Antibody recognition of the adapter protein ClpS

The target is ClpS from Pseudomonadota, an adapter that delivers substrates to the ATP-dependent Clp protease.

Target sequence: MLLLNDDYTPMDFVIVVLQKYFGMDRERATRVMLQVHREGMGICGTFPRDIATTKVEQVASFARQHQHPLACVMEEN

Starting antibody Fv, heavy and light variable domains: VH: EVQLVESGGGLVQPGGSLRLSCAASGFTISNKFISWVRQAPGKGLEWVASIYPSTSDKDYADSVKGRFTISADTSKNTAYLQMNSLRAEDTAVYYCAREKGMSKAYDLWGQGTLVTVSS VL: DIQMTQSPSSLSASVGDRVTITCRASQDISTKLAWYQQKPGKAPKLLIYSASTLQSGVPSRFSGSGSGTDFTLTISSLQPEDFATYYCQQYLKFPLTFGQGTKVEIK

Structure prediction before any mutation:
Amino acid sequence: MLLLNDDYTPMDFVIVVLQKYFGMDRERATRVMLQVHREGMGICGTFPRDIATTKVEQVASFARQHQHPLACVMEEN
Amino acid sequence: EVQLVESGGGLVQPGGSLRLSCAASGFTISNKFISWVRQAPGKGLEWVASIYPSTSDKDYADSVKGRFTISADTSKNTAYLQMNSLRAEDTAVYYCAREKGMSKAYDLWGQGTLVTVSS
Amino acid sequence: DIQMTQSPSSLSASVGDRVTITCRASQDISTKLAWYQQKPGKAPKLLIYSASTLQSGVPSRFSGSGSGTDFTLTISSLQPEDFATYYCQQYLKFPLTFGQGTKVEIK
């Protein structure tokens, strides 16, 4: 699963999403956020398809509740 | 009120050194990218360096690598640019600026501090 | 490195004119482009980011368009306070680069 960069989401919100939905501690979440910022996308992890689909929906729903366009996408191994 | 204030500019001879400061107020720099952008007299804007203070993640323009060091002191809410081996072409107004969210666009700029490198 | 080329370098216009400034990137930058206004002796001010999104507090007469390599800043009806130099900036990747600037002068 990949988190996609956008021009609107605050950096702290990206870190919160990585901690909440991907179980990262703050140090790892910050490194992934910086990867997203520098490279346009960052690796959130590898999950079974049904779990990955649920996480995509949870991240999108949580971001929309806070009026941010943050998204993640699935990529097949 | 949210602002950035540069200081430390001045006149220096070629080969000399100067340390610029960028003091932030109204927000905390630790989780924001802070950059230095310079403008030679009558010229356009040139990005110099960027830092993410909490991790010290840094980037430099090729023209300043090895001569300039960007740093931050989060306890003082201040970023710094240490400039060594100064050359005439480093003469510019130096601005510090803050990135907007996850973009690399700059939504907050200081007033600038003039650095003049001349014999 | 991604080079940014602005056109024109300068222009003269009257209050009320429609002004168009272009910016070309040497490679595809998607929509990762900002526009800045700078008045003499002042710091740049962000006008537009993400190619077309207006920064908070910027008058609606400013607009941006484009994606990929070709971008446009438009001022629909030029006002006295709009006489300034305008810069585009790509922010897809380091090094961050600016266009050379376009000076808008009173006719």
């Amino acid at each position: 699963m990949l988190l996609l960069n956008d021009d609107y989401t605050p950096m702290d919100f990206v870190i919160v999403v990585l901690q909440k939905y991907f179980g990262m501690d703050r140090e790892r979440a910050t490194r992934v956020m910086l990867q997203v910022h520098r490279e346009g996308m960052g690796i959130c992890g590898t999950f079974p398809r049904d779990i990955a689909t649920t996480k995509v929906e949870q991240v999108a729903s949580f971001a929309r509740q806070h009026q941010h366009p943050l998204a993640c996408v699935m990529e097949e191994n | 009120e949210v602002q950035l204030v540069e200081s430390g500019g001045g006149l220096v001879q070629p080969g000399g050194s100067l340390r610029l400061s960028c003091a932030a107020s109204g927000f905390t720099i630790s989780n924001k990218f802070i950059s230095w952008v310079r403008q030679a007299p009558g010229k356009g804007l040139e990005w110099v360096a960027s830092i993410y203070p909490s991790t010290s993640d840094k980037d430099y323009a090729d023209s300043v690598k090895g001569r300039f060091t960007i740093s931050a002191d989060t306890s003082k809410n201040t970023a710094y640019l240490q400039m060594n081996s100064l050359r005439a072409e480093d003469t510019a107004v130096y601005y510090c600026a803050r990135e907007k969210g996850m973009s690399k666009a700059y939504d907050l700029w200081g007033q600038g501090t003039l650095v003049t490198v001349s014999s | 490195d991604i080079q940014m080329t602005q056109s024109p370098s300068s222009l003269s216009a009257s209050v009320g004119d429609r002004v168009t400034i272009t910016c070309r990137a040497s490679q595809d930058i998607s929509t990762k482009l900002a526009w800045y206004q700078q008045k003499p002796g002042k710091a740049p001010k962000l006008l537009i980011y993400s190619a077309s999104t207006l920064q908070s507090g910027v008058p609606s007469r400013f607009s941006g368009s484009g994606s990929g390599t070709d971008f446009t800043l438009t001022i629909s009806s030029l006002q006295p306070e709009d006489f300034a130099t305008y810069y585009c900036q790509q922010y897809l990747k380091f090094p961050l680069t600016f266009g050379q600037g376009t000076k808008v002068e009173i006719k």

The site comprises a loop from Asn5 to Pro10 and a helical surface that includes Met11, Val14, Thr30, Met33, Leu34, Val36, His37 and Arg38. Antibody residues carry the prefix H: (heavy) or L: (light), and target residues have none. Numbering is sequential along each chain. Nothing here is measured in an assay: structures and effects on binding are all model predictions.

1. The starting Fv is the first working design. H:S103Y replaces a CDR-H3 serine that rests against Asp7. The change is predicted to impair binding severely, and serine stays. The antibody can no longer be placed reliably on the target, possibly because there is no room for an aromatic ring here.

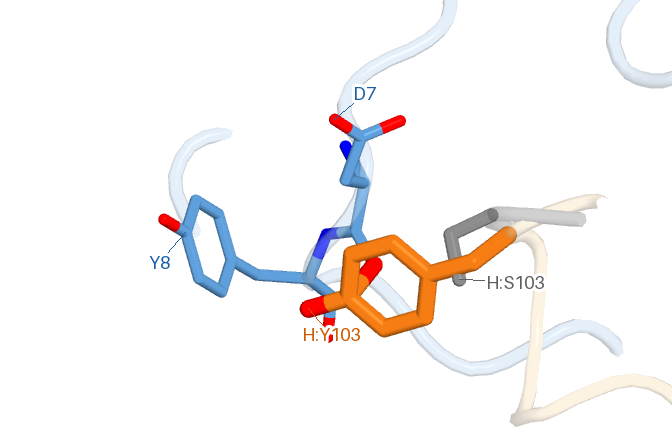
H:S103Y beside Asp7 and Tyr8, with the old side chain in gray, the new one in orange and target residues in blue. Each close-up shows one of several predicted models, with close polar atoms joined by dashes; the description keeps to bonds found in a majority of the models.

2. H:F33I removes a CDR-H1 ring that lies against Met11, Leu34 and His37. Predicted binding is improved, and the change enters the working design. Isoleucine keeps the contacts with Met11 and His37 and gives up Leu34. A smaller, branched hydrophobe may fit more comfortably, though the contacts alone do not explain the gain.

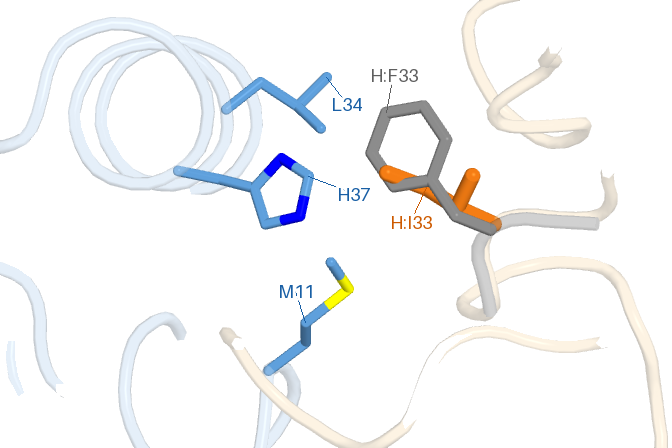
H:F33I with Met11, Leu34 and His37 of the target.

3. In CDR-L3, L:Y91R replaces a tyrosine that touches Asp7 and hydrogen-bonds to it. Predicted binding is much weaker, so tyrosine is retained. Arginine forms a salt bridge with Asp7, and new contacts appear at His37, but the backbone hydrogen bond between H:Met102 and Thr9 is lost, as is packing by L:Ser50 and L:Thr53. The ion pair seems to come at the cost of the wider fit along the target loop.

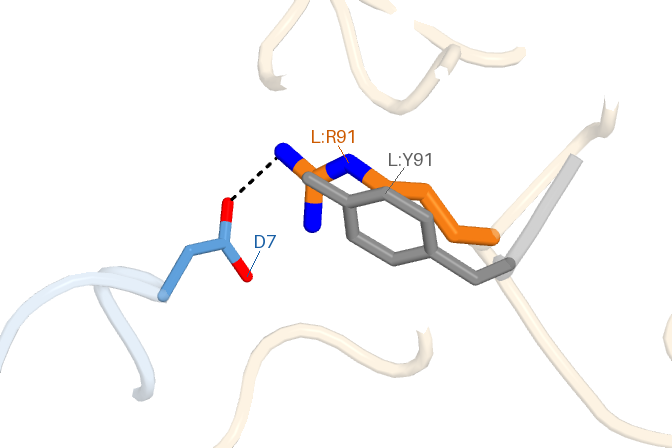
L:Y91R next to the target's Asp7.

4. L:F94Y adds a hydroxyl to a CDR-L3 phenylalanine that only grazes Arg38. This is predicted to strengthen binding and is carried forward. The tyrosine settles against His37. No new hydrogen bond appears, so the benefit probably lies in the placement of the ring.

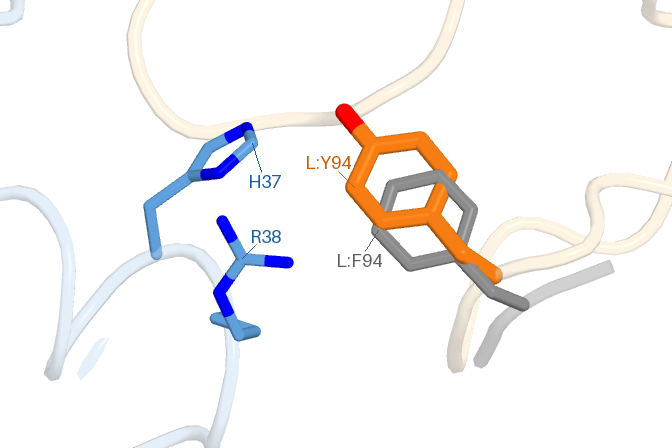
L:F94Y with the target's His37 and Arg38.

5. H:K104L alters a CDR-H3 lysine that lies along His37 and hydrogen-bonds to its backbone. Predicted binding is sharply reduced, and the change is dropped. No dependable bound arrangement emerges. Leucine offers hydrocarbon for packing but has no side-chain donor, which suggests that the lysine's amino group matters.

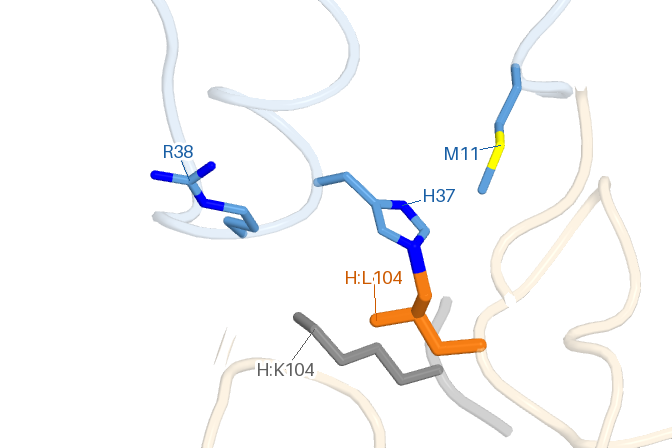
H:K104L among Met11, His37 and Arg38 of the target.

6. L:Y91H puts a smaller ring in place of the tyrosine that contacts and hydrogen-bonds to Asp7. Predicted binding is essentially unchanged, and the working design keeps tyrosine. Histidine only brushes Asp7, so the tyrosine's hydrogen bond appears dispensable. The penalty in step 3 more likely comes from introducing arginine than from removing tyrosine.

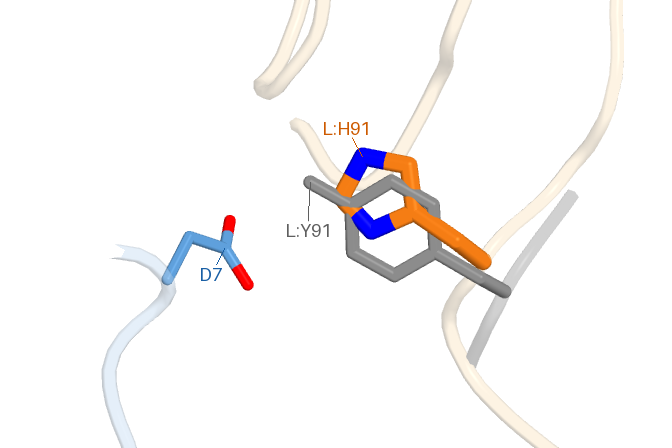
L:Y91H beside the target's Asp7.

7. H:K104T substitutes a short, polar residue for the lysine that contacts His37 and bonds to its backbone. The change is predicted to weaken binding greatly and is set aside. The geometry of the complex becomes uncertain. Threonine can donate a hydrogen bond, but probably cannot reach as far as lysine does.

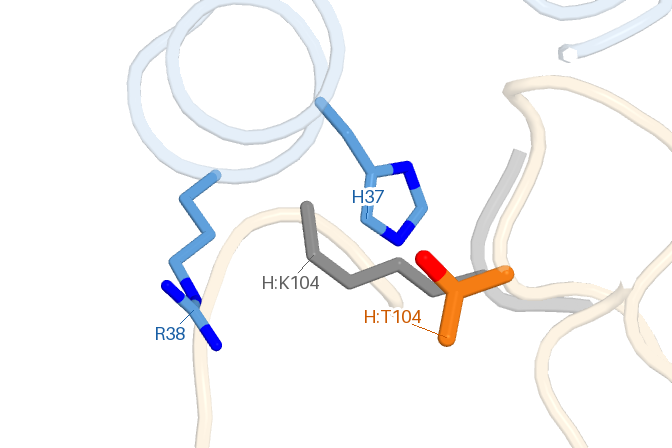
H:K104T near His37 and Arg38 of the target.

8. In CDR-L2, L:S50D replaces a serine that rests on Asp7 and hydrogen-bonds to both Asp7 and Tyr8. Predicted binding stays about the same, and serine remains. Aspartate keeps the bond to Tyr8 and lies against both residues, but brings its negative charge close to that of Asp7. The added packing may offset the repulsion.

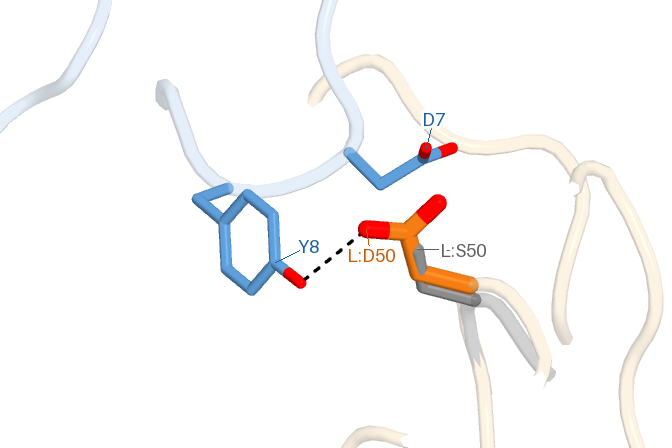
L:S50D with the target's Asp7 and Tyr8.

9. L:T53I removes the hydroxyl of a CDR-L2 threonine that touches and hydrogen-bonds to Tyr8. Predicted binding is weaker, so threonine is kept. Isoleucine still meets Tyr8 but cannot make the hydrogen bond, and nonpolar contact alone is apparently a poor substitute.

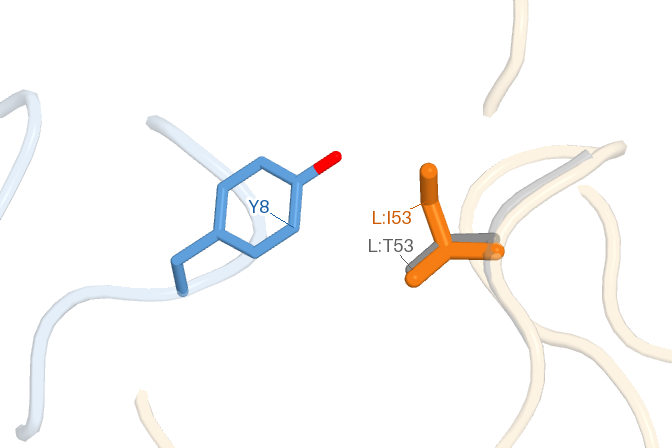
L:T53I beside the target's Tyr8.

10. H:K104H places an imidazole where lysine runs along His37 and bonds to its backbone. This is predicted to impair binding heavily, and lysine stays. The model finds no convincing placement for the antibody. Together with leucine and threonine, histidine points to a need for lysine's combination of reach, positive charge and a terminal donor.

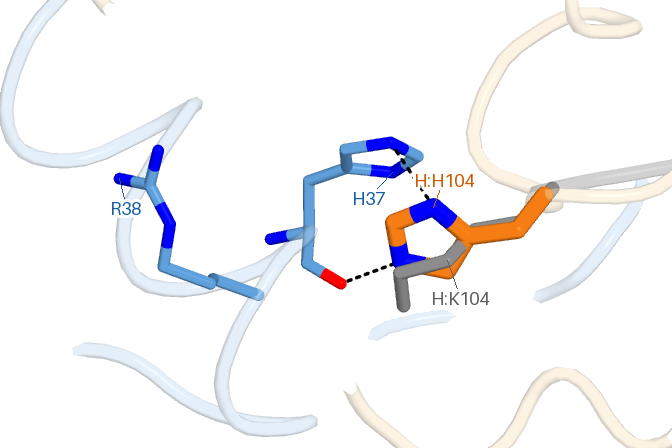
H:K104H with His37 and Arg38 of the target.

11. L:Y49Q changes a framework tyrosine that lies against Tyr8. Predicted binding is reduced, and the change is not adopted. Glutamine still touches Tyr8 and adds a hydrogen bond to the Asp7 backbone. That bond is probably worth less than the broad, rigid face of the ring.

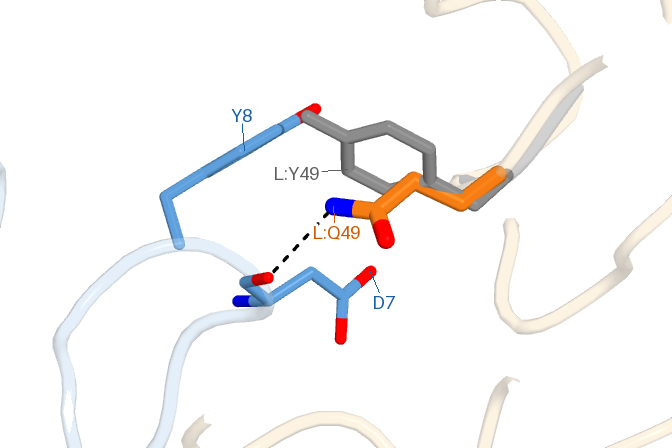
L:Y49Q near the target's Asp7 and Tyr8.

12. H:S103G strips away the side chain that rests on Asp7. The change is predicted to weaken binding, so serine is retained. Glycine makes only glancing contact with Asp6, Asp7 and His37, and may also loosen CDR-H3. With step 1, this suggests a space best filled by a small side chain.

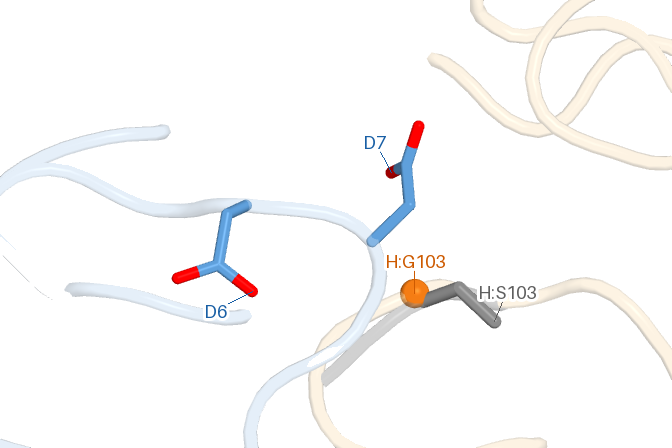
H:S103G beside Asp6 and Asp7 of the target.

13. L:Y94I exchanges the tyrosine lying against His37 for a branched aliphatic residue. Predicted binding is weaker, and tyrosine stays. Isoleucine makes no lasting contact with the target. Of the residues tried here only tyrosine sits against His37, which plausibly explains its advantage.

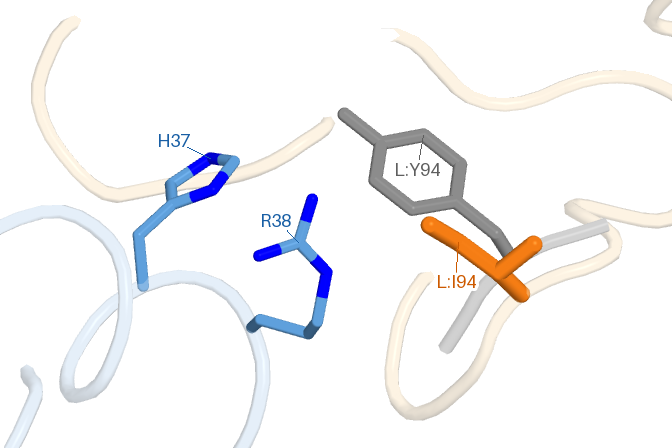
L:Y94I with the target's His37 and Arg38.

14. This step combines H:E99Q + H:G101N + L:Y91H. In CDR-H3, the glutamate hydrogen-bonds to His37 and the glycine skims Thr9, Pro10 and Met11; the light-chain tyrosine contacts and bonds to Asp7. The combination is predicted to improve binding, and all three changes join the working design. H:Gln99 keeps the bond to His37, while H:Asn101 bonds to the Tyr8 backbone and lies along Tyr8, Thr9 and Pro10. L:His91 hardly reaches Asp7. Elsewhere, the H:Ser103 backbone gains a hydrogen bond to His37, and L:Tyr49 takes up packing against Asp7 as L:Ser50 loses it. The asparagine's contacts are a plausible source of the gain, and L:Y91H alone is neutral in step 6, but neither heavy-chain change is tested separately.

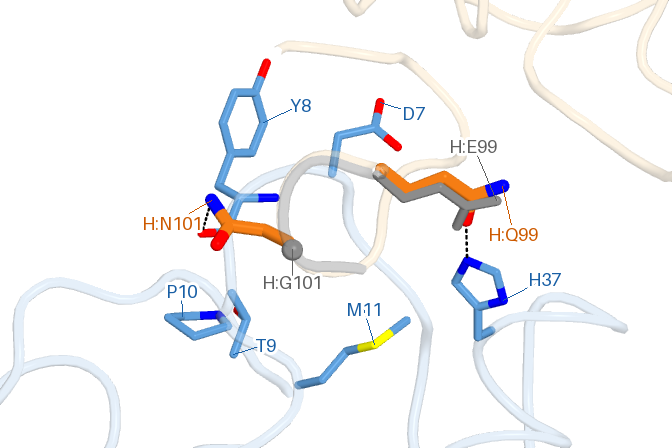
H:E99Q + H:G101N with the target's Asp7, Tyr8, Thr9, Pro10, Met11 and His37.

15. H:S56G trims a CDR-H2 serine that has no persistent contact with the target. Predicted binding is about the same, and the working design keeps serine. Glycine also stays clear of ClpS, so the position probably contributes little to recognition.

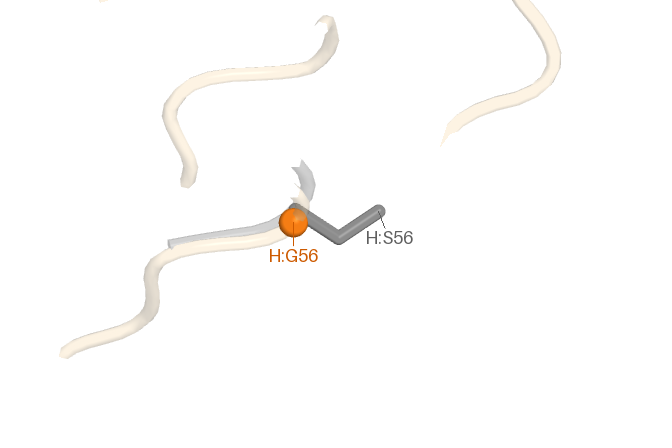
H:S56G, with no target residue near enough to be drawn.

16. In H:T55S + H:N101T + H:K104R, the outgoing threonine touches Thr30, the asparagine lies along Tyr8 to Pro10 and bonds to the Tyr8 backbone, and the lysine holds His37 and its backbone. Predicted binding is far weaker, and none of the changes is kept. No trustworthy structure of the complex results. The other replacements of H:Lys104 make arginine a suspect despite its conserved charge, but the three effects cannot be separated.

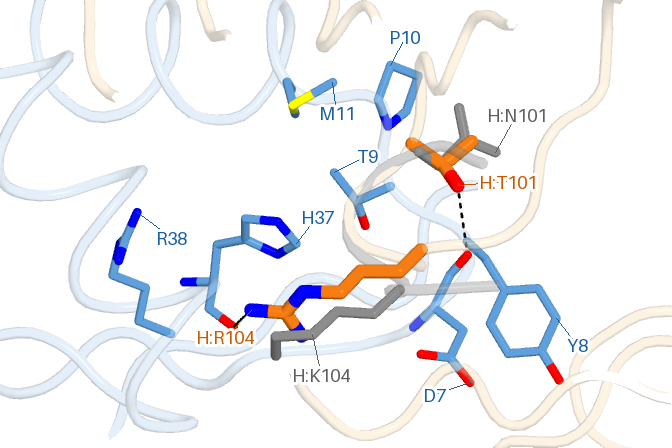
H:N101T + H:K104R with target residues Asp7 to Met11, His37 and Arg38.

17. L:S50E replaces the serine that hydrogen-bonds to Asp7 and Tyr8. The change is predicted to impair binding, and serine stays. Glutamate lies against Tyr8 but makes neither bond, and its charge sits near Asp7. The aspartate of step 8 faces similar repulsion yet keeps the Tyr8 bond, which may explain the difference, although the working design has changed in between.

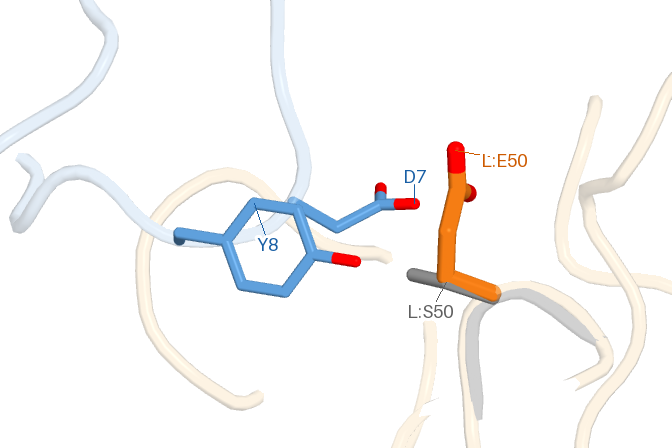
L:S50E beside the target's Asp7 and Tyr8.

The best design is that of step 14, which carries H:F33I + H:E99Q + H:G101N + L:Y91H + L:F94Y. Its predicted binding is much stronger than that of the starting Fv, and its interface is modelled with moderate confidence.

Final design: VH: EVQLVESGGGLVQPGGSLRLSCAASGFTISNKIISWVRQAPGKGLEWVASIYPSTSDKDYADSVKGRFTISADTSKNTAYLQMNSLRAEDTAVYYCARQKNMSKAYDLWGQGTLVTVSS VL: DIQMTQSPSSLSASVGDRVTITCRASQDISTKLAWYQQKPGKAPKLLIYSASTLQSGVPSRFSGSGSGTDFTLTISSLQPEDFATYYCQQHLKYPLTFGQGTKVEIK

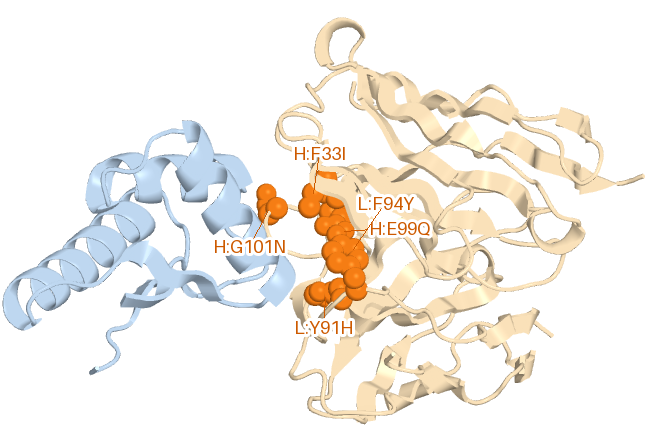
The whole final complex, with ClpS in pale blue, the antibody in pale orange and the side chains that differ from the start as orange spheres.

The predictions favor a binder that uses CDR-H3 to engage both the loop and the helical surface of ClpS. H:Met102, never varied, lies among Asn5, Met11, Val14, Met33, Val36 and His37 and pairs its backbone with that of Thr9. Beside it, the model prefers a small serine at H:103 and a lysine at H:104 that reaches the His37 backbone. The amides H:Gln99 and H:Asn101 are favored as a set with L:His91.

On the helical side, isoleucine is preferred to phenylalanine at H:33. Tyrosine is preferred at L:94, although its contact with His37 is not evident in the final model. H:Tyr52 covers a largely hydrophobic patch, and H:Asp57 and H:Asp59 form salt bridges with Arg38, but none of these is tested by a change. Around Asp7 and Tyr8, where L:Lys32 supplies a salt bridge, the predictions favor an aromatic ring at L:49 and small hydrogen-bonding side chains at L:50 and L:53.

They argue against replacing H:Lys104, against a bulky ring or glycine at H:103, and against glutamate at L:50 or arginine at L:91. On this target, a new salt bridge or hydrogen bond is not expected to help if it costs the packing and backbone pairing already in place.